Researcher: The target is a copper-binding protein from Betaproteobacteria, possibly a single domain of it.

Target sequence: MKSLLSALAAASLVLAFPAHSAEELSEGTVRKIDAPAQRVMVQHGPIKNLGMGPMTMMFKAKDAAMLKTIKEGDKVRFRVEDIGGEYTITRIEAAK

Starting minibinder: EDYYRRFLEILYSEDPFEALRELAEEYMDSEESRRRFYRALRRTSRRRRRRIIRLLIREFRRYYNEGFIEDEEDAIAALFSLFFYIIRRLRRR

This is the structural model for those sequences.
């Protein structure tokens, strides 16, 4: 359990947030963007957290704003999670 | 155009799962991706195959009619993505 911000000062609990973990990011090239549908097609390399090898695949974007930060042809680093049975990009950024 | 008709014909064929395996051999670049796909095909029970194919046909047509698919590479990516989505939904329930 997490996510209790200021109200827990009395308990002095160690259960701070967030340890964010170092997210494992995958790499790929954006092939197509369908912003109204929140979908992006990526020609990607390995996605280790899903046990998926290189291919071109379509993903849902968790947040429509993510798609405004990329364009077709961009090389990207991104995170994909299985949310409700749908592979969903939860983080995406331009690669160096 | 020709890819749309071709892929629908594959899904309506006598053995659409075998046809999908052959399509993966043609279009998937990595052995790891092909192996993952082949495993997904083999692990799909026979009682679910017809339902999976019906859903795949329906969703593939929808994506095409909505204009998301503009060429053969789009069609392949959509087809395989929809297949994985459908089988995972059916297995997790």
């Amino acid at each position: 359990m997490k996510s209790l911000l200021s109200a827990l000062a009395a308990a002095s609990l160690v259960l701070a947030f967030p340890a964010h973990s170092a997210e494992e990011l995958s790499e790929g090239t954006v092939r197509k963007i369908d912003a109204p549908a929140q979908r992006v097609m990526v020609q990607h390399g390995p996605i280790k957290n899903l046990g998926m090898g290189p291919m071109t695949m379509m993903f849902k974007a968790k947040d429509a704003a993510m798609l405004k930060t990329i364009k077709e042809g961009d090389k990207v680093r991104f995170r994909v999670e299985d949310i409700g049975g749908e592979y969903t990009i939860t983080r995406i950024e331009a690669a160096k | 155009e020709d890819y749309y008709r071709r892929f629908l014909e594959i899904l309506y064929s006598e053995d659409p799962f075998e046809a999908l395996r052959e399509l993966a051999e043609e279009y998937m670049d990595s052995e790891e991706s092909r192996r993952r796909f082949y495993r997904a095909l083999r692990r799909t029970s026979r009682r679910r195959r017809r339902r999976i194919i019906r859903l795949l046909i329906r969703e593939f047509r929808r994506y095409y009619n909505e204009g998301f698919i503009e060429d053969e590479e789009d069609a392949i990516a959509a087809l395989f993505s929809l297949f994985f989505y459908i089988i995972r939904r059916l297995r997790r329930r």

Modeller: Every structure and binding outcome here is a computational prediction, not a measurement.

Researcher: The first mutant combines F68H, E73Q, Y85F and R92Q. Binder F68 rests on target D34, M41 and M58, E73 forms a salt bridge with target R31, Y85 touches target E86, and R92 has no steady partner. Does this cost us binding?

Modeller: Yes, predicted binding weakens, so the starting design remains the baseline. The mutant has no reliable pose. A more polar ring at 68 or the missing charge at 73 could be responsible, but the mutations can't be separated.

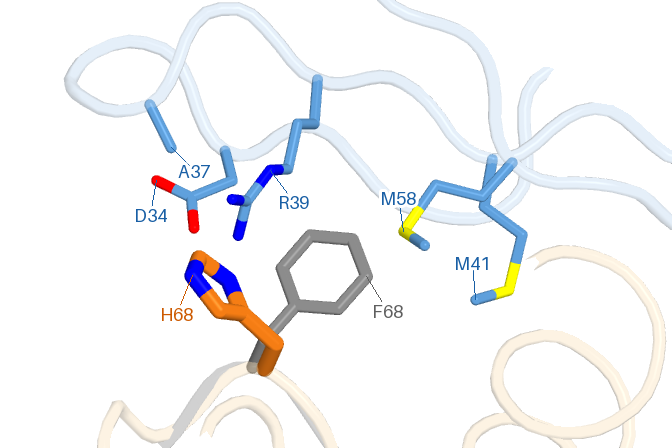
F68H overlaid on the earlier pose near target D34, M41 and M58, with the old side chain gray, the new one orange and target residues blue. Only one of the repeated predictions is pictured each time, with dashes for its possible hydrogen bonds; a bond that most other predictions lack is treated as absent in the text.

Researcher: Binder R36 lies against target M52 and hydrogen-bonds to target Y87. What would you expect from R36I?

Modeller: Expect much stronger binding, and this becomes the baseline. Isoleucine keeps the M52 contact without the hydrogen bond. A compact hydrocarbon probably suits the greasy methionine better than a flexible, charged arginine does.

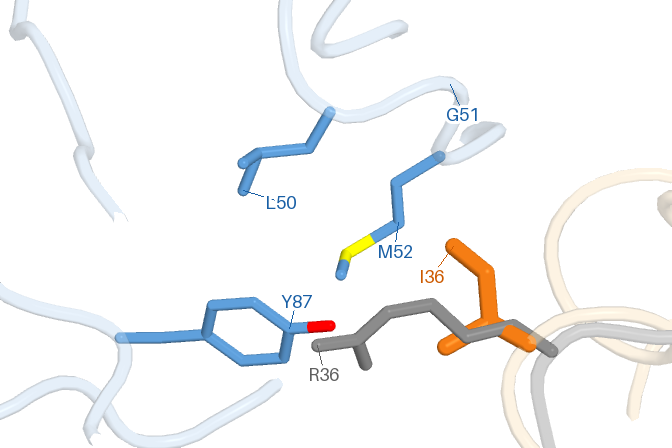
R36I near target M52 and Y87, with the old binder overlaid on the new pose.

Researcher: Binder S33 hydrogen-bonds to the backbone of target G53, Y85 touches target E86, and E66 and I76 have no steady partners. What's the verdict on S33N, E66L, I76L and Y85S together?

Modeller: Favorable: stronger predicted binding, so all four carry forward. N33 hydrogen-bonds to the backbone of target G53 and P54, S85 hydrogen-bonds to target E86, and binder R62 gains a salt bridge with target D34. The leucines make no steady contact. Better polar pairing may explain the gain, though no mutation is isolated.

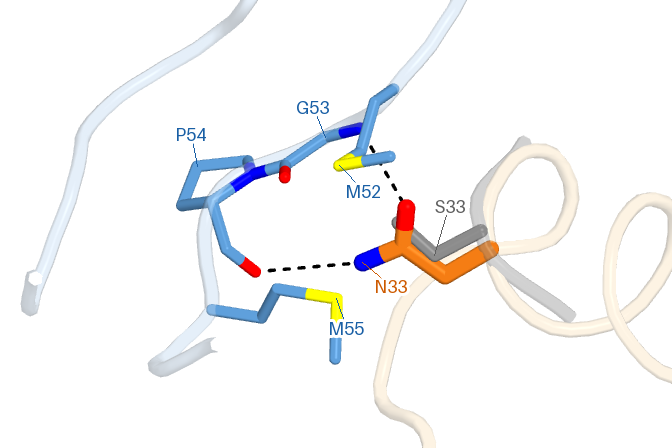
S33N beside target M52, G53, P54 and M55.

Researcher: Binder I36 sits against target M52. Is I36A beneficial, detrimental or neutral?

Modeller: Strongly detrimental in the prediction. Alanine loses M52, and binder F84 loses target Y87. A lone methyl group is probably too short to fill this space.

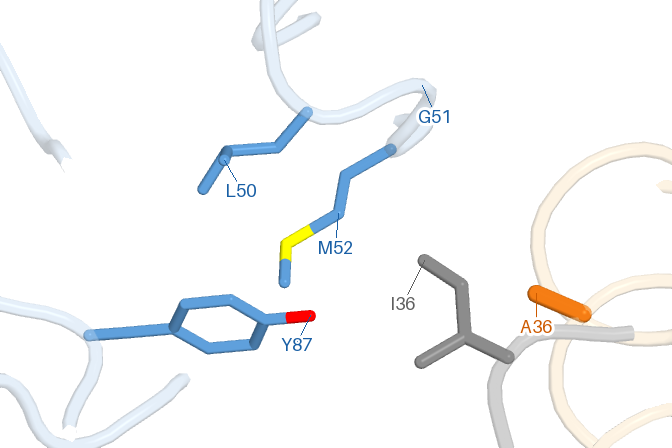
I36A near target L50, G51, M52 and Y87.

Researcher: Next come S30D, E32R, A77G and F80V. Binder S30 grazes target G53, E32 grazes target G51 and G53, A77 rests on target M41 and T56, and F80 has no steady partner. Do we lose any binding?

Modeller: No, it is predicted to gain, and becomes the baseline. V80 meets target M55, while D30, R32 and G77 make only light contact. Binder E59 and E70 gain salt bridges with target R39 and R31 respectively, as binder E73 loses its bridge to R31. Smaller side chains at 77 and 80 may let the helix settle closer, but the credit belongs to the set.

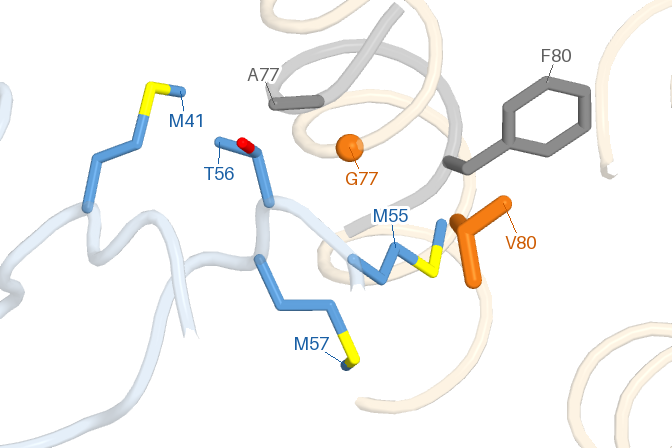
A77G and F80V facing target M41, M55, T56 and M57.

Researcher: Binder F68 now lies across target K32, I33 and D34. What should we expect of F68D?

Modeller: Expect far weaker binding, with no dependable pose. Aspartate removes the broad nonpolar ring and puts a negative charge near target D34, and both probably hurt.

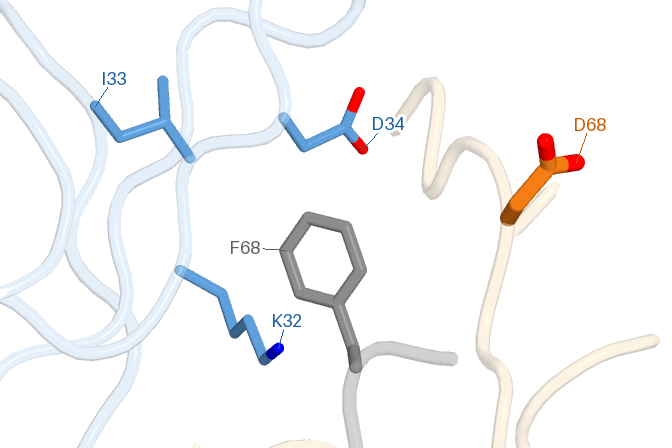
F68D overlaid on the earlier pose beside target K32, I33 and D34.

Researcher: Binder R32 brushes the target's G51–P54 loop, R62 bridges to target D34 near the like-charged R39, I69 has no steady partner, and V80 touches target M55. What's the verdict on R32E, R62Y, I69F and V80I?

Modeller: Unfavorable: weaker modelled binding. E32 still skims the loop, Y62 hydrogen-bonds to D34, and F69 reaches target M41. However, I80 hardly meets M55, and binder M28 and L76 lose it. Looser packing around that methionine may outweigh the additions.

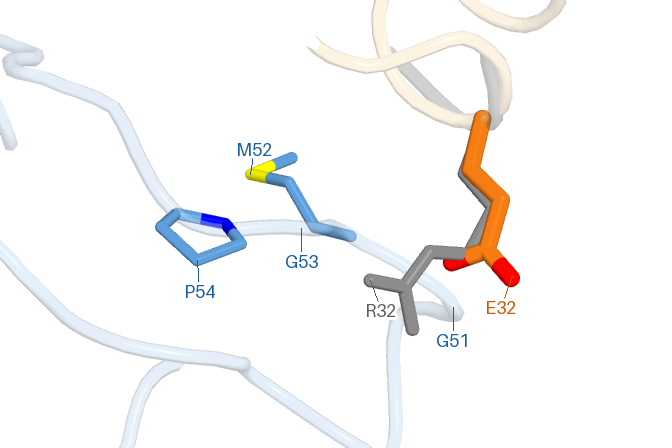
R32E beside target G51, M52, G53 and P54.

Researcher: Take R32T alone, again replacing the binder arginine that brushes that loop. Which label fits?

Modeller: Detrimental, by the prediction. Threonine only grazes target G51, and binder N33 loses contact with target M55. Arginine's reach may help seat this region, though such light contacts don't fully explain the drop.

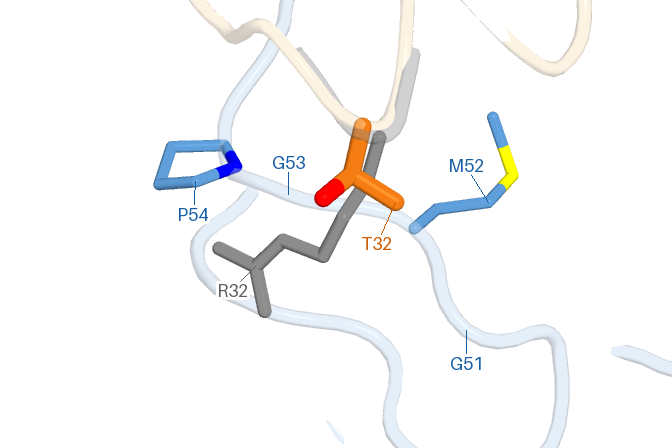
R32T beside the target's G51–P54 loop.

Researcher: Binder R88 rests against target G85. Does R88E cost us anything?

Modeller: No, predicted binding roughly holds, and the baseline keeps arginine. Glutamate lies against target G84 and G85. Despite the target's acidic D82 and E86 nearby, charge seems to matter little here.

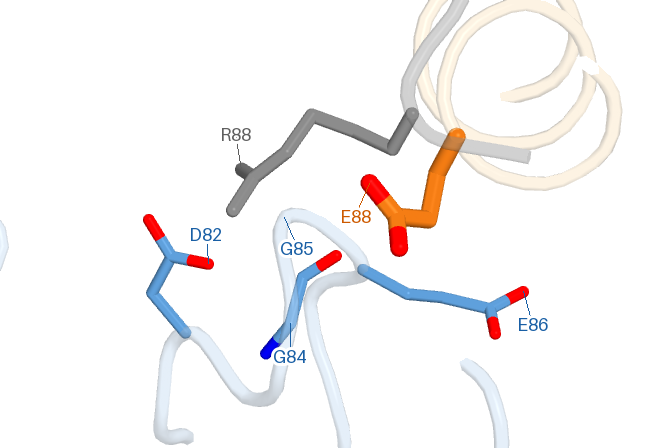
R88E near target D82, G84, G85 and E86.

Researcher: Binder I36 touches target M52, while R62 and D71 bridge to target D34 and R31 respectively. Binder Y63 hydrogen-bonds to target D34 and R39 and lies on D34 and M58. What would you expect from I36Q, R62H, Y63D and D71E?

Modeller: Expect weaker binding. Q36 hydrogen-bonds to the backbone of target L50 and G51, H62 has no steady partner, D63 bridges to R39, and E71 keeps R31. The new polar links probably can't replace the packing on M52 and M58 and the bridge to D34.

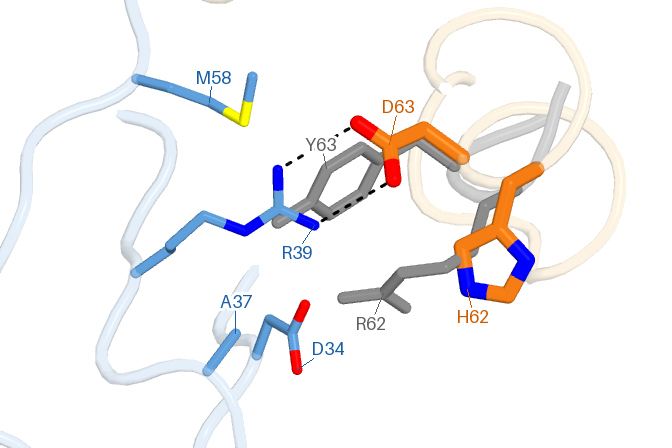
Y63D and R62H near target D34, R39 and M58.

Researcher: Now Y63W, S81Y, L82W and R88I. Binder Y63 links target D34 and R39 and touches M58. Binder S81 and L82 also touch M58, with S81 hydrogen-bonding to its backbone, and R88 meets target G85. Your verdict?

Modeller: Very unfavorable: much weaker predicted binding. All three new rings touch M58, Y81 hydrogen-bonds to target R39 and E86, and I88 keeps G85. But the hydrogen bonds from position 81 to the M58 backbone and from 63 to R39 disappear. Crowding around M58 is plausible, though the contacts don't establish it.

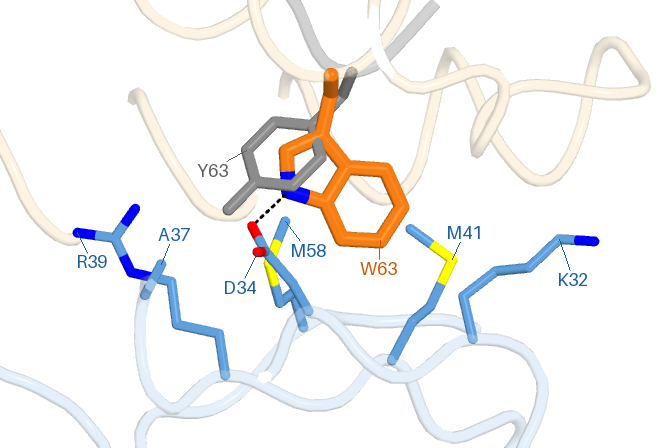
Y63W among target K32, D34, R39, M41 and M58.

Researcher: Binder R62 pairs with target D34 and sits near target R39. How would you label R62K?

Modeller: Neutral in the model, so arginine stays. Lysine keeps both the salt bridge and the like-charged neighbour, suggesting either positive side chain serves.

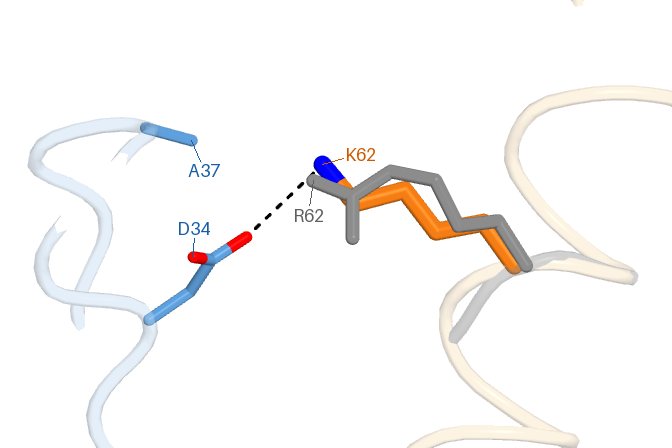
R62K near target D34 and A37.

Researcher: Binder D30 skims target G53 and P54, E59 bridges to target R39, Y63 contacts target D34, R39 and M58, and E70 bridges to target R31 and K32. Do D30A, E59A, Y63E and E70K cost us binding?

Modeller: Yes, predicted binding falls sharply, and no convincing pose emerges. In the baseline arrangement, K70 would face positive residues and E63 would sit by the negative D34. Repulsion is a likely contributor, but no single mutation can be blamed.

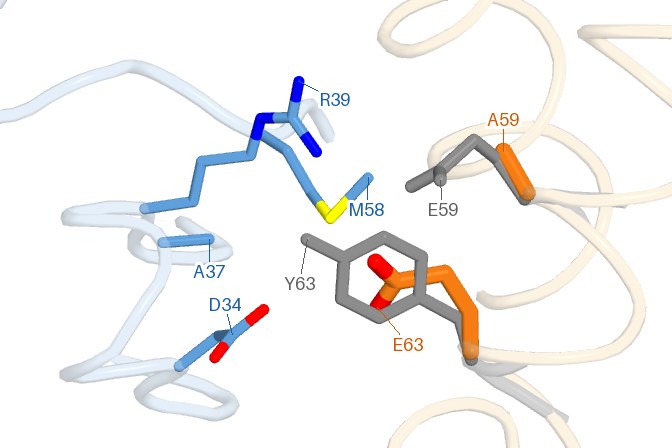
Y63E and E59A overlaid on the earlier pose near target D34, R39 and M58.

Researcher: Binder F68 covers target K32, I33 and D34. What would you expect with F68W?

Modeller: Expect weaker binding. Tryptophan keeps those contacts and adds target M58, so the contacts alone don't explain the loss. Its larger ring may fit less comfortably.

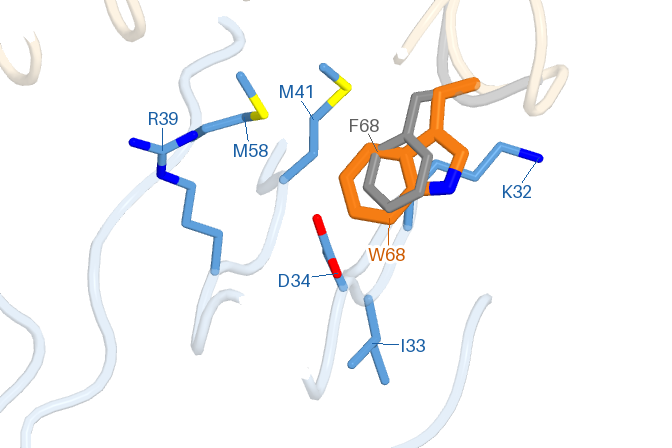
F68W near target K32, I33, D34 and M58.

Researcher: Binder E70 forms salt bridges with target R31 and K32. What's the verdict on E70H?

Modeller: Unfavorable: weaker computed binding. Histidine keeps just a hydrogen bond to K32. Binder D74 also loses target M41, and binder L76 and V80 lose target M55. The negative charge probably helps hold the neighbouring helix in place.

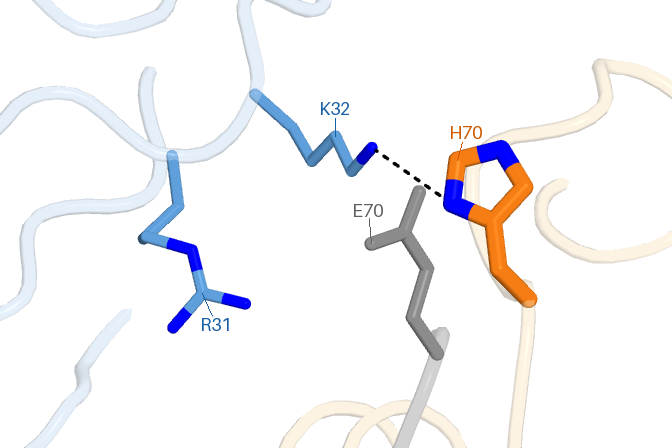
E70H beside target R31 and K32.

Researcher: Back to binder I36, against target M52. Is I36Y beneficial, detrimental or neutral?

Modeller: Detrimental, as modelled. Tyrosine touches target L50, G51 and M52 and hydrogen-bonds to the L50 backbone, but binder F84 loses target M57. With arginine and alanine also behind isoleucine, this spot seems to prefer a medium-sized nonpolar group.

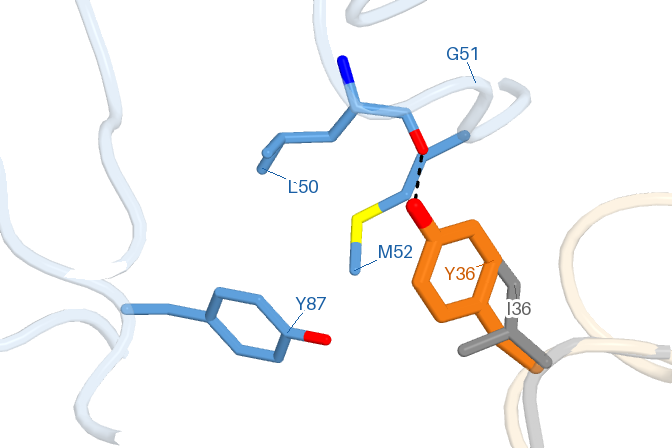
I36Y near target L50, G51, M52 and Y87.

Researcher: Does F68L cost anything, replacing the binder ring that spans target K32, I33 and D34?

Modeller: Yes, predicted binding drops. Leucine keeps K32 and D34 but misses I33, and binder E59 loses its bridge to target R39. Since tryptophan also falls short, phenylalanine's size and flat shape probably matter alongside its hydrophobicity.

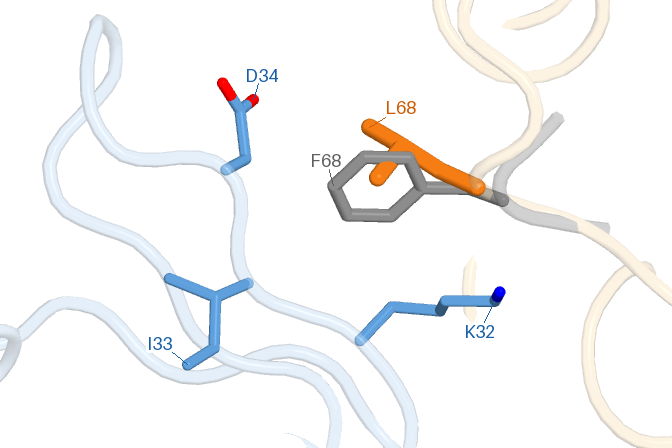
F68L beside target K32, I33 and D34.

Researcher: Binder A78 only just reaches target M41 and M58. What would you expect from A78V?

Modeller: Expect stronger binding, making this the baseline. Valine sits against M58, binder F68 now reaches M58 too, and binder R92 hydrogen-bonds to the backbone of target G84. The added methyl groups probably fill a small gap beside the methionine.

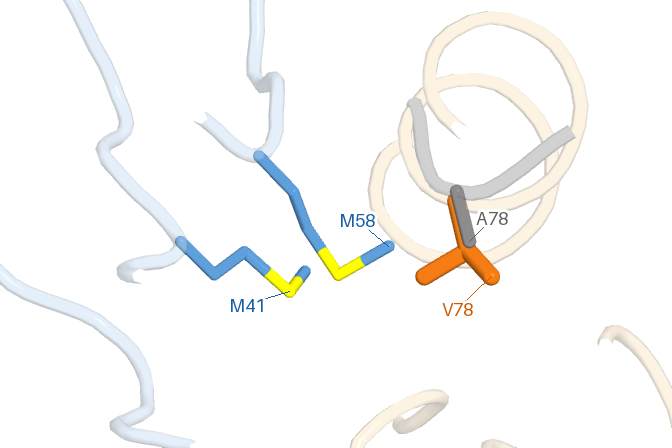
A78V beside target M41 and M58.

Researcher: Binder L66 grazes target D34, E70 bridges to target R31 and K32, D74 bridges to R31 and touches target M41, and V80 meets target M55. What's the verdict on L66N, E70D, D74W and V80I?

Modeller: Unfavorable: weaker predicted binding. D70 bridges only to K32, W74 lies across R31, K32 and M41, and N66 and I80 have no steady partners. Losing these salt bridges to R31 and the packing on M55 probably contributes.

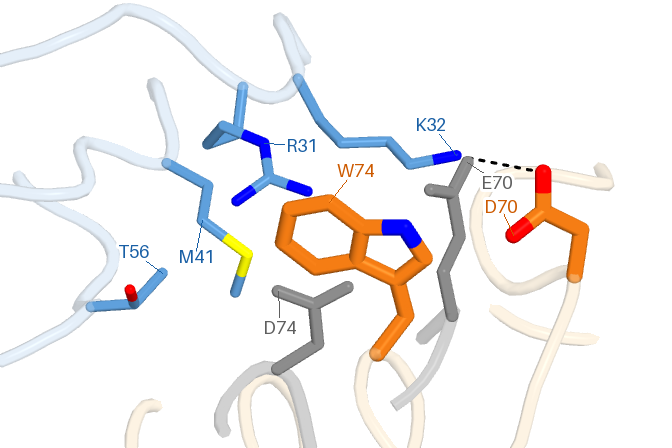
D74W and E70D near target R31, K32, M41 and T56.

Researcher: Which design comes out best overall?

Modeller: The A78V baseline, which also carries S30D, E32R, S33N, R36I, E66L, I76L, A77G, F80V and Y85S. It has a confidently modelled interface and is predicted to bind far better than the start.

Final sequence: EDYYRRFLEILYSEDPFEALRELAEEYMDDERNRRIFYRALRRTSRRRRRRIIRLLIREFRRYYNLGFIEDEEDALGVLVSLFFSIIRRLRRR

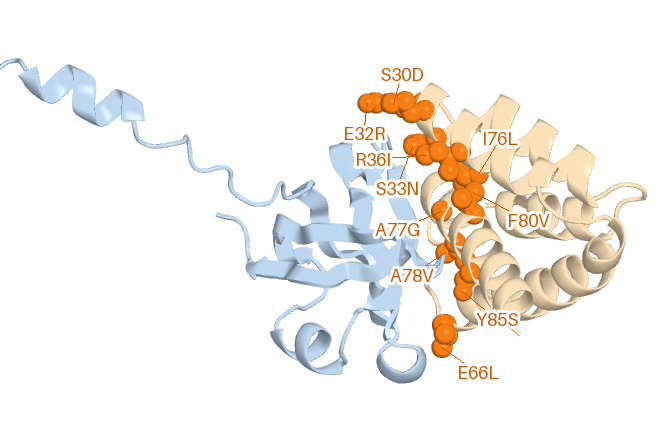
The final complex, with the target pale blue, the binder pale orange and side chains that differ from the start as orange spheres.

Researcher: So what does this target want from a binder?

Modeller: The predictions favor well-fitted nonpolar side chains against its methionines. Single mutations support binder I36 at target M52, V78 at target M58, and F68 across target K32, I33, D34, M41 and M58. They also favor the negative E70 facing target R31 and K32, and arginine over threonine at binder position 32.

Evidence from combined mutations is less direct. It favors binder Y63 between target D34 and R39, D74 paired with target R31, V80 against target M55, and the small polar N33 and S81 hydrogen-bonding to target backbone. Binder position 62 accepts arginine or lysine, and 88 tolerates either charge.

The predictions argue against shrinking or enlarging the side chains at binder positions 36 and 68, putting aspartate at 68, removing the charge at 70, or adding several large rings around target M58. Extra contacts don't guarantee better predicted binding when the fit is poorer.